# Fitting a minibinder to a Paenibacillus DUF2203 protein

How does a small protein cover a surface where oily and charged side chains lie side by side? Burying nonpolar groups is generally favorable, but taking water away from a charge is costly unless a partner replaces it. A largely helical site on a DUF2203 domain-containing protein from Paenibacillus poses this problem.

Target sequence: MEKKWFTLEEANAILPIIRQEINQLQSIKREFEKSFMRLRQVKEHTGKIREGQPDLYFTLESELEFMQIEARTLVQSIHMKGAQLKDLDMGLVDFPSLRDGEEVLLCWRLGEEKIAHWHGLNDGYLGRKLIEENGWPE

Starting minibinder, 68 residues: RSYFRRRGSSRSPEELRELARLLIRAMIKFFREGPDEDDEEDEEEIEMFVDRFMDLIIYEAAAEAEAR

The two are predicted to dock like this:
Amino acid sequence: MEKKWFTLEEANAILPIIRQEINQLQSIKREFEKSFMRLRQVKEHTGKIREGQPDLYFTLESELEFMQIEARTLVQSIHMKGAQLKDLDMGLVDFPSLRDGEEVLLCWRLGEEKIAHWHGLNDGYLGRKLIEENGWPE
Amino acid sequence: RSYFRRRGSSRSPEELRELARLLIRAMIKFFREGPDEDDEEDEEEIEMFVDRFMDLIIYEAAAEAEAR
């Protein structure tokens, strides 16, 4: 597989799409949690348990299977674009790039308007540095 | 037991996908047949499971995408 090296401009250009996909992934995670919590409530609320309780569990399994397929598709889409999802809850995404010929990662977190940080391959989010005002070497 | 004790990316995407399906079924069975606990403890267990499950999905899907 050919590895993509993002310029700052290229990474910022796909950010709206990346943001949308991460929002969808976080929504799917919340739906997973709600589905299991609903199952717990239905078990405890015997007077409202519908006829054909095996159908309830089969329906839940099918719904969860569809959701995990959706989640996998979204993660694949992010990575096929060359970006790397690093933490779903934070919405942390890295974009492989070159800085003066060295491999680095442009770093973006959900909630940030633009990519403004970078870090080395081993530095992670906590070691990220601000991109200088004159831009990114292209 | 740790279902994820084995390490590395030697597992195929198909094997990881089947593991995800088995985990869904296991969790449904766990909550269907498990003891009644207060809602706060169940919520924490659900959140922990979903966190780990999403990590598995993300790991598997990322590995599959990069293999293409």

Structures and outcomes here are all computed, with binding judged from modelled interfaces rather than measured.

The binder meets the target mainly through its second and third helices and the loop between them. Each variant is made from the best design so far, and substituted positions always belong to the binder.

## The two contact helices

We begin with V to T at position 50, where the third helix rests on target K29, F32 and E33. May I ask whether this is bad news for binding?

Prediction: No, it is good news, and T50 is carried forward. Threonine touches the same residues, and its hydroxyl may suit their partly charged surroundings better than a methyl does.

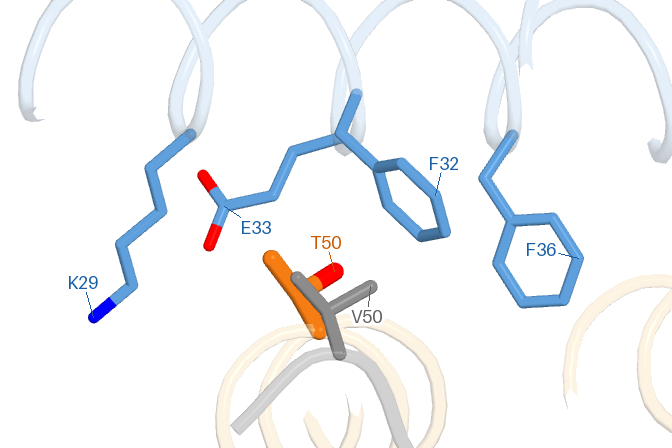
V to T at position 50 beside target K29, F32, E33 and F36, with the old side chain gray, the new orange and target residues blue. These views use one predicted model apiece and draw its polar contacts as dashes; the text goes by what most predictions agree on, which may be fewer bonds.

In the second helix, take I to F at position 28, F to Y at 31 and R to W at 32. The isoleucine touches target Y57, E61 and L64, the phenylalanine F36, L39, R40 and K43, and the arginine Y57. Your call: keep, cut or indifferent?

Prediction: Cut; modelled binding is far worse. Binder F28 and W32 reach additional residues, while Y31 leaves target F36 and L39. The added bulk may disturb how the helix sits.

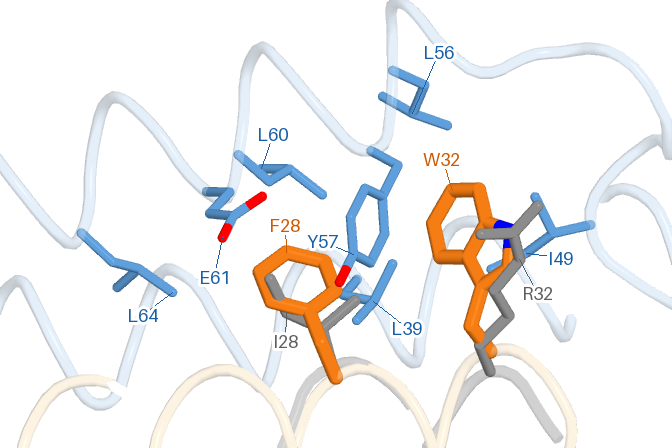
I to F at position 28 and R to W at 32, near target L39, I49 and Y57.

Next come R to L at position 5, which has no steady target contact, and A to V at 61, which touches target V75 and H79. Is binding impaired?

Prediction: Not at all; it is expected to improve, and both substitutions stay. Binder L5 still lacks a steady contact, while V61 adds target Q76. Fuller packing there is the likelier cause, though neither change is tested alone.

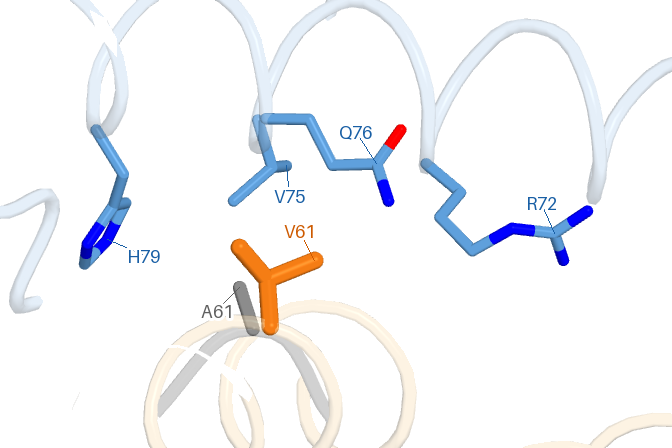
A to V at position 61, with target R72, V75, Q76 and H79.

Consider I to V at position 28, now against target F36, Y57, L60 and E61, with F to L at 53, against F32 and Q68. Does this variant outperform the best design so far?

Prediction: No, it underperforms. Binder V28 trades target F36 and L60 for L39, and L53 loses Q68. Leucine may be unable to span what the ring covers.

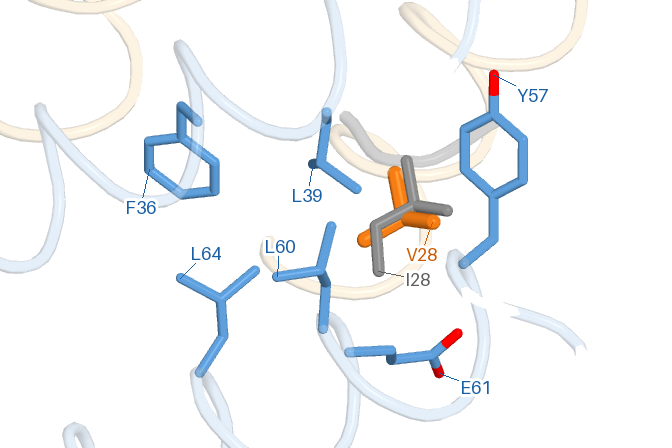
I to V at position 28, with target F36, L39, Y57 and L60.

Now try I to L at position 28, E to I at 33 and V to T at 61. The isoleucine occupies that same patch, the glutamate grazes target K43, and the valine meets V75, Q76 and H79. Better, worse or tie?

Prediction: Far worse. No reliable bound arrangement emerges, so contacts cannot explain the result.

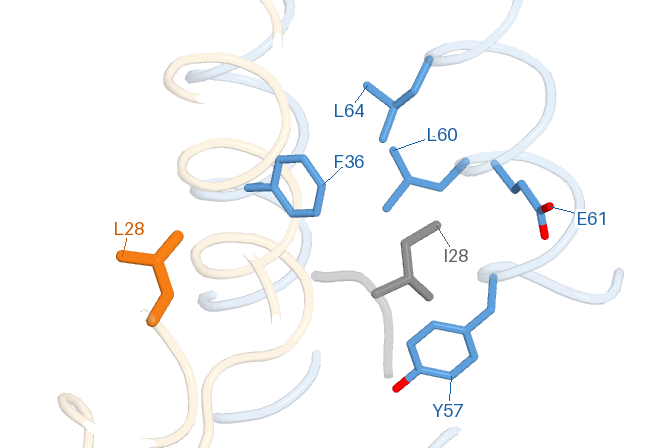
I to L at position 28, laid onto the earlier design's pose beside target F36, Y57, L60 and L64.

## The third helix and the neighboring charges

Take D to F at position 42, I to L at 46 and M to F at 54. The aspartate forms a salt bridge with target R40, the isoleucine touches E33, F36 and M37, and the methionine K29 and L88. Which should bind more tightly, this variant or the best design so far?

Prediction: The variant, and all three substitutions are carried forward. Binder F42 lies on target F36, M37 and R40, while L46 keeps the same partners. Binder F54 nestles among target I28, K29, F32, A71 and L88. The extra nonpolar burial plausibly outweighs the lost salt bridge.

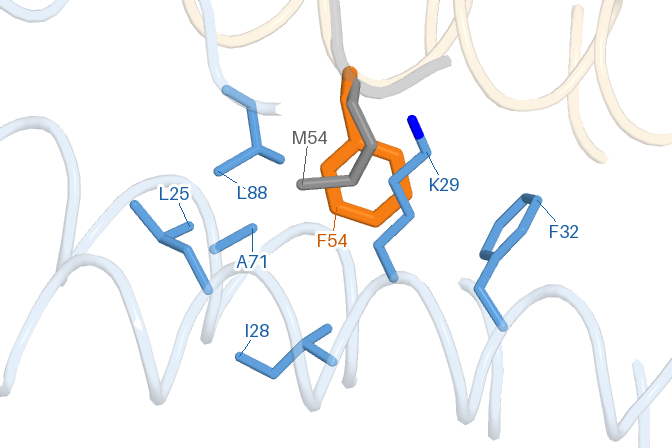
M to F at position 54, among target I28, K29, F32, A71 and L88.

Suppose we make R to K at position 21, I to V at 28 and E to D at 60. The arginine skims target E65 and Q68, the isoleucine's patch now includes L64, and the glutamate pairs with R72. Would this be bad news?

Prediction: Yes, computed binding is worse. Binder K21 rests on target E65, but V28 loses L64 and D60 hardly reaches R72. Aspartate keeps the charge yet is probably too short for the salt bridge.

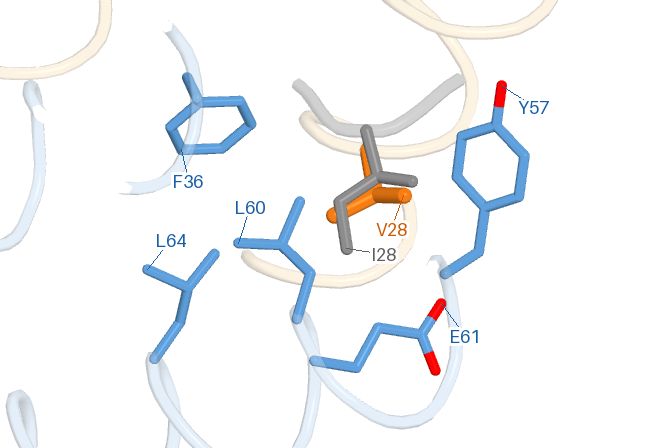
I to V at position 28, with target F36, Y57, L60, E61 and L64.

Next are D to I at position 51, which pairs with target K29 near the like-charged D89, and V to L at 61, against V75, Q76 and H79. Keep, cut or indifferent?

Prediction: Cut; expected binding falls sharply. Binder I51 finds no steady partner, and L61 exchanges target H79 for R72. The hydrogen bond from binder E64 to target Q76 also disappears. Both lost polar pairing and a poorer fit may contribute.

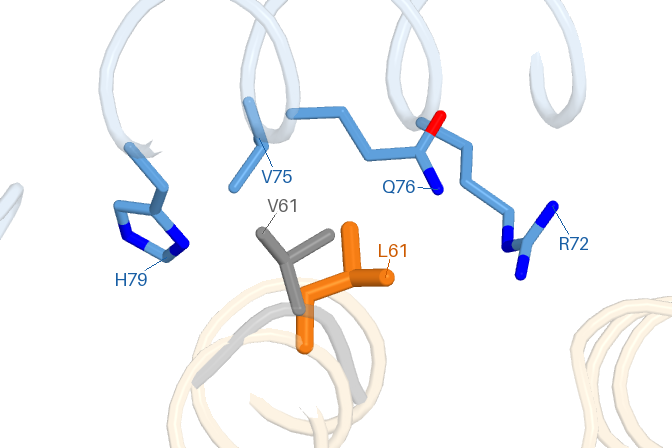
V to L at position 61, with target R72, V75, Q76 and H79.

## The nonpolar patches and their rim

Consider I to S at position 24, which lies on target L64 and E65, and F to L at 54, in the pocket lined by target I28, K29, F32, A71 and L88. Is binding impaired?

Prediction: Yes, severely in the model. Binder S24 only brushes target L64, and L54 retains just K29 and L88. Both smaller side chains probably leave nonpolar surface poorly covered.

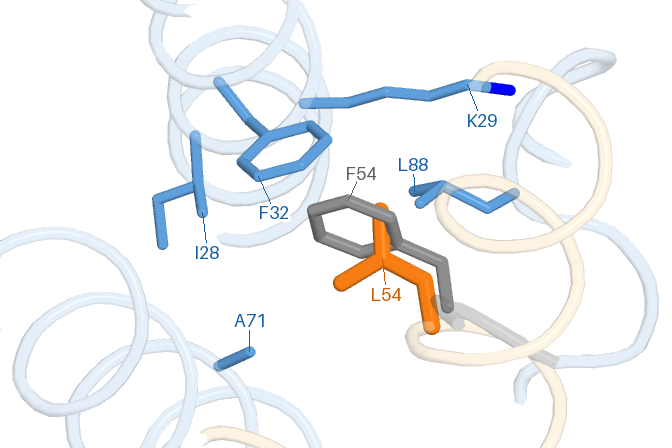
F to L at position 54, among target I28, K29, F32, A71 and L88.

Now pair I to V at position 28, on the patch around target Y57 and L64, with R to Q at 68, which touches target M1. Does this beat the best design so far?

Prediction: No, they perform alike, and the variant is not adopted. Binder V28 loses target L64 but holds the rest of its patch, and Q68 lets go of M1. Those two contacts seem dispensable here.

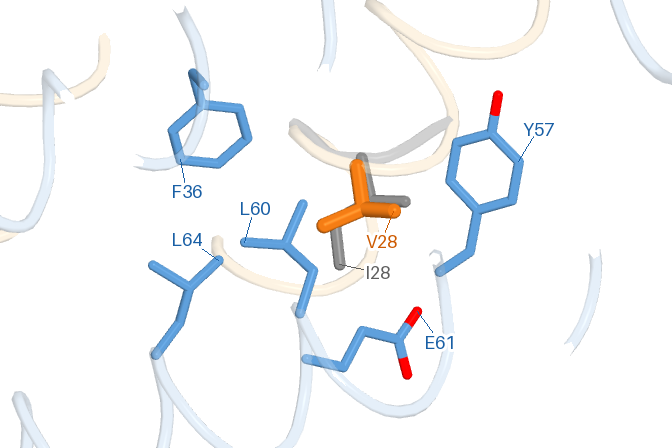
I to V at position 28, beside target F36, Y57, L60, E61 and L64.

Try M to W at position 27, I to M at 28 and F to W at 54. The methionine touches target F32 and F36, the isoleucine the Y57 patch, and the phenylalanine its pocket beside F32. Which tag fits: better, worse or tie?

Prediction: Worse, by a wide margin. Binder M28 keeps the same partners, but both tryptophans lose target F32, although W54 gains L25. Their double rings may be too large to settle there.

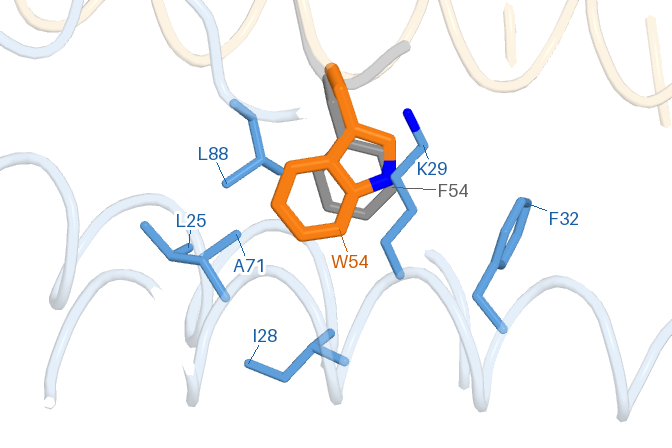
F to W at position 54, among target L25, I28, F32, A71 and L88.

At the rim, take R to K at position 21, E to A at 47 and R to Q at 68. The first grazes target E65 and Q68, the second grazes E33, and the third rests on M1. Which should bind more tightly, the variant or the best design so far?

Prediction: Neither; they look equivalent, so nothing changes. The new residues make only glancing contacts, suggesting that these positions contribute little.

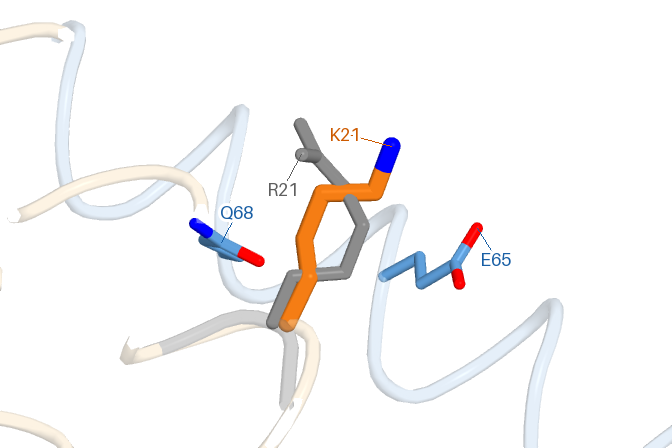
R to K at position 21, near target E65 and Q68.

Combine R to K at position 21, I to V at 28 and R to Q at 68, whose original side chains skim target E65 and Q68, cover the Y57 patch and touch M1, respectively. May I ask whether this is bad news?

Prediction: Neither good nor bad, and the best design so far stands. Contacts with target L64 and M1 again disappear. Since valine at 28 is tolerated, the earlier setbacks involving it more likely reflect leucine at 53 and aspartate at 60.

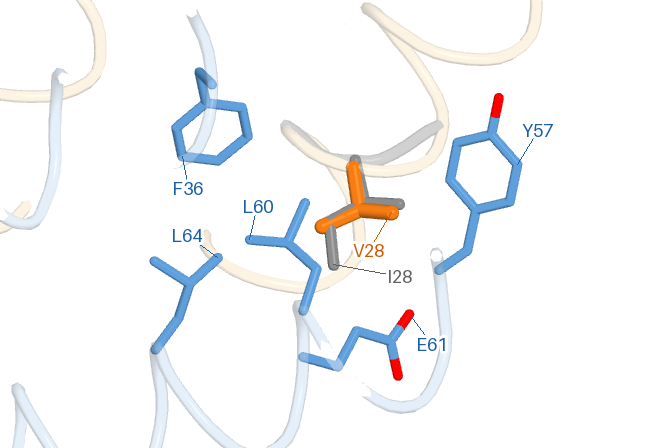
I to V at position 28, facing target F36, Y57, L60, E61 and L64.

## Around target F36 and Q68

Consider F to Y at position 31, F to R at 42 and F to H at 53. The first ring touches target F36, the second F36, M37 and R40, and the third F32 and Q68. Keep, cut or indifferent?

Prediction: Cut; modelled binding worsens. Binder Y31 hydrogen-bonds to the target backbone at F36 and R40, and H53 to Q68, but R42 has no steady contact. Target R40 may repel the arginine, and the new bonds apparently do not repay the lost packing.

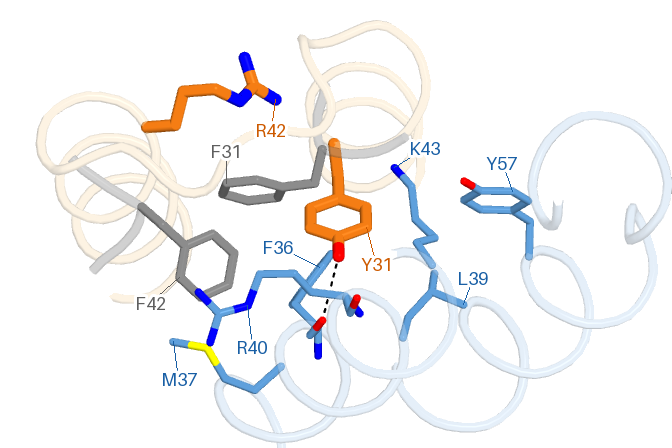
F to Y at position 31 and F to R at 42, near target F36, M37, L39 and R40.

Next come I to K at position 24, L to I at 46 and A to S at 65. The isoleucine touches target L64 and E65, the leucine E33, F36 and M37, and the alanine just reaches H79. Is binding impaired?

Prediction: Yes, it is expected to weaken. Positions 46 and 65 keep their contacts, while binder K24 retains target L64, loses E65 and hydrogen-bonds to Q68. Placing a charge against leucine may cost more than that bond returns.

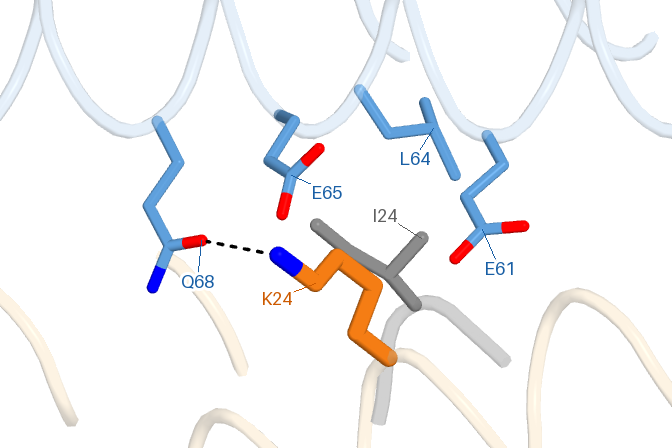
I to K at position 24, with target E61, L64, E65 and Q68.

Take R to I at position 17, F to Y at 53 and I to V at 57. The arginine lies against target R72 and makes a backbone hydrogen bond with Q68. The phenylalanine touches target F32 and Q68, and the isoleucine Q68, A71 and R72. Does this variant outperform the best design so far?

Prediction: No, it falls far short. Binder I17 removes a close approach of like charges but loses the hydrogen bond, Y53 keeps its partners, and V57 retains only target R72. Thinner contact around target Q68 and A71 may be responsible.

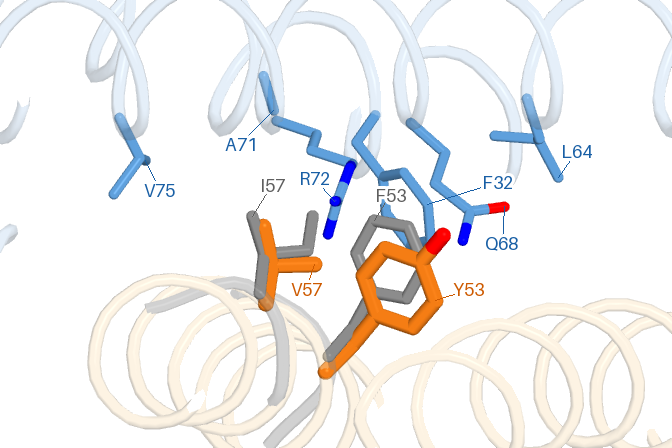
I to V at position 57 and F to Y at 53, near target F32, Q68, A71 and R72.

Now try F to K at position 31, G to Y at 34 and I to T at 58. The phenylalanine touches target F36 and makes a backbone hydrogen bond with K43, the loop glycine skims K43, and the isoleucine meets L85. Better, worse or tie?

Prediction: Worse. Binder K31 shifts to target L39, Y34 finds no steady partner, and T58 remains on L85. Polar side chains probably cover these oily spots less well, and replacing glycine may reshape the loop.

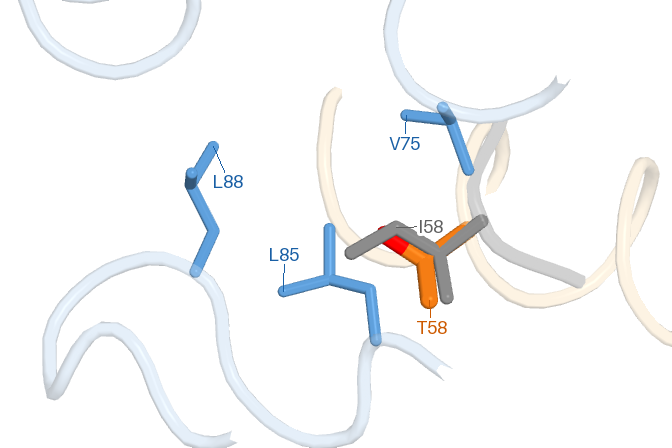
I to T at position 58, with target V75, L85 and L88.

## The whole interface

The best design overall carries L5, F42, L46, T50, F54 and V61. It is predicted to bind far better than the start, with a confidently modelled interface.

Final sequence: RSYFLRRGSSRSPEELRELARLLIRAMIKFFREGPDEDDEEFEEELEMFTDRFFDLIIYEVAAEAEAR

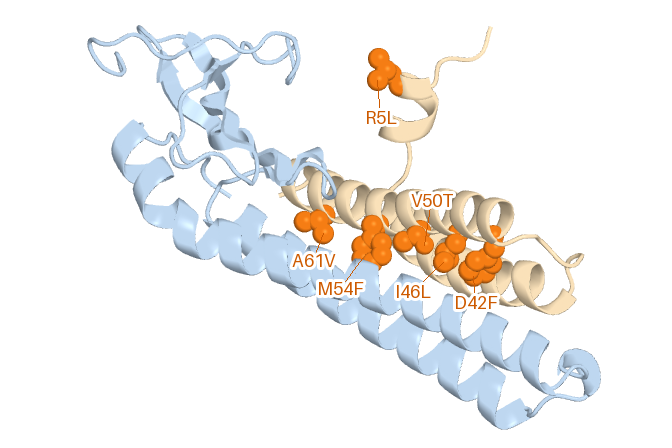
The final complex, with the target pale blue, the binder pale orange and side chains that differ from the start as orange spheres.

What, then, does this target want? The predictions favor closely fitted nonpolar side chains along both helices, though most evidence comes from combined substitutions. Phenylalanines at binder positions 31 and 42 cover target F36, while those at 53 and 54 meet target F32 and its surroundings. The favored aliphatic residues are isoleucine at 24, 57 and 58, isoleucine or valine at 28, leucine at 46 and valine at 61, with methionine at 27.

Around that core, the predictions favor threonine at 50, aspartate at 51 facing target K29, and glutamate at 60 reaching target R72. Binder positions 21, 47 and 68 appear tolerant. The modelled outcomes argue against crowding positions 27, 28 and 32 with large rings, exchanging the phenylalanine at 54 for leucine or tryptophan, and putting polar or charged groups at 24, 31 or 42, even when they bring new hydrogen bonds.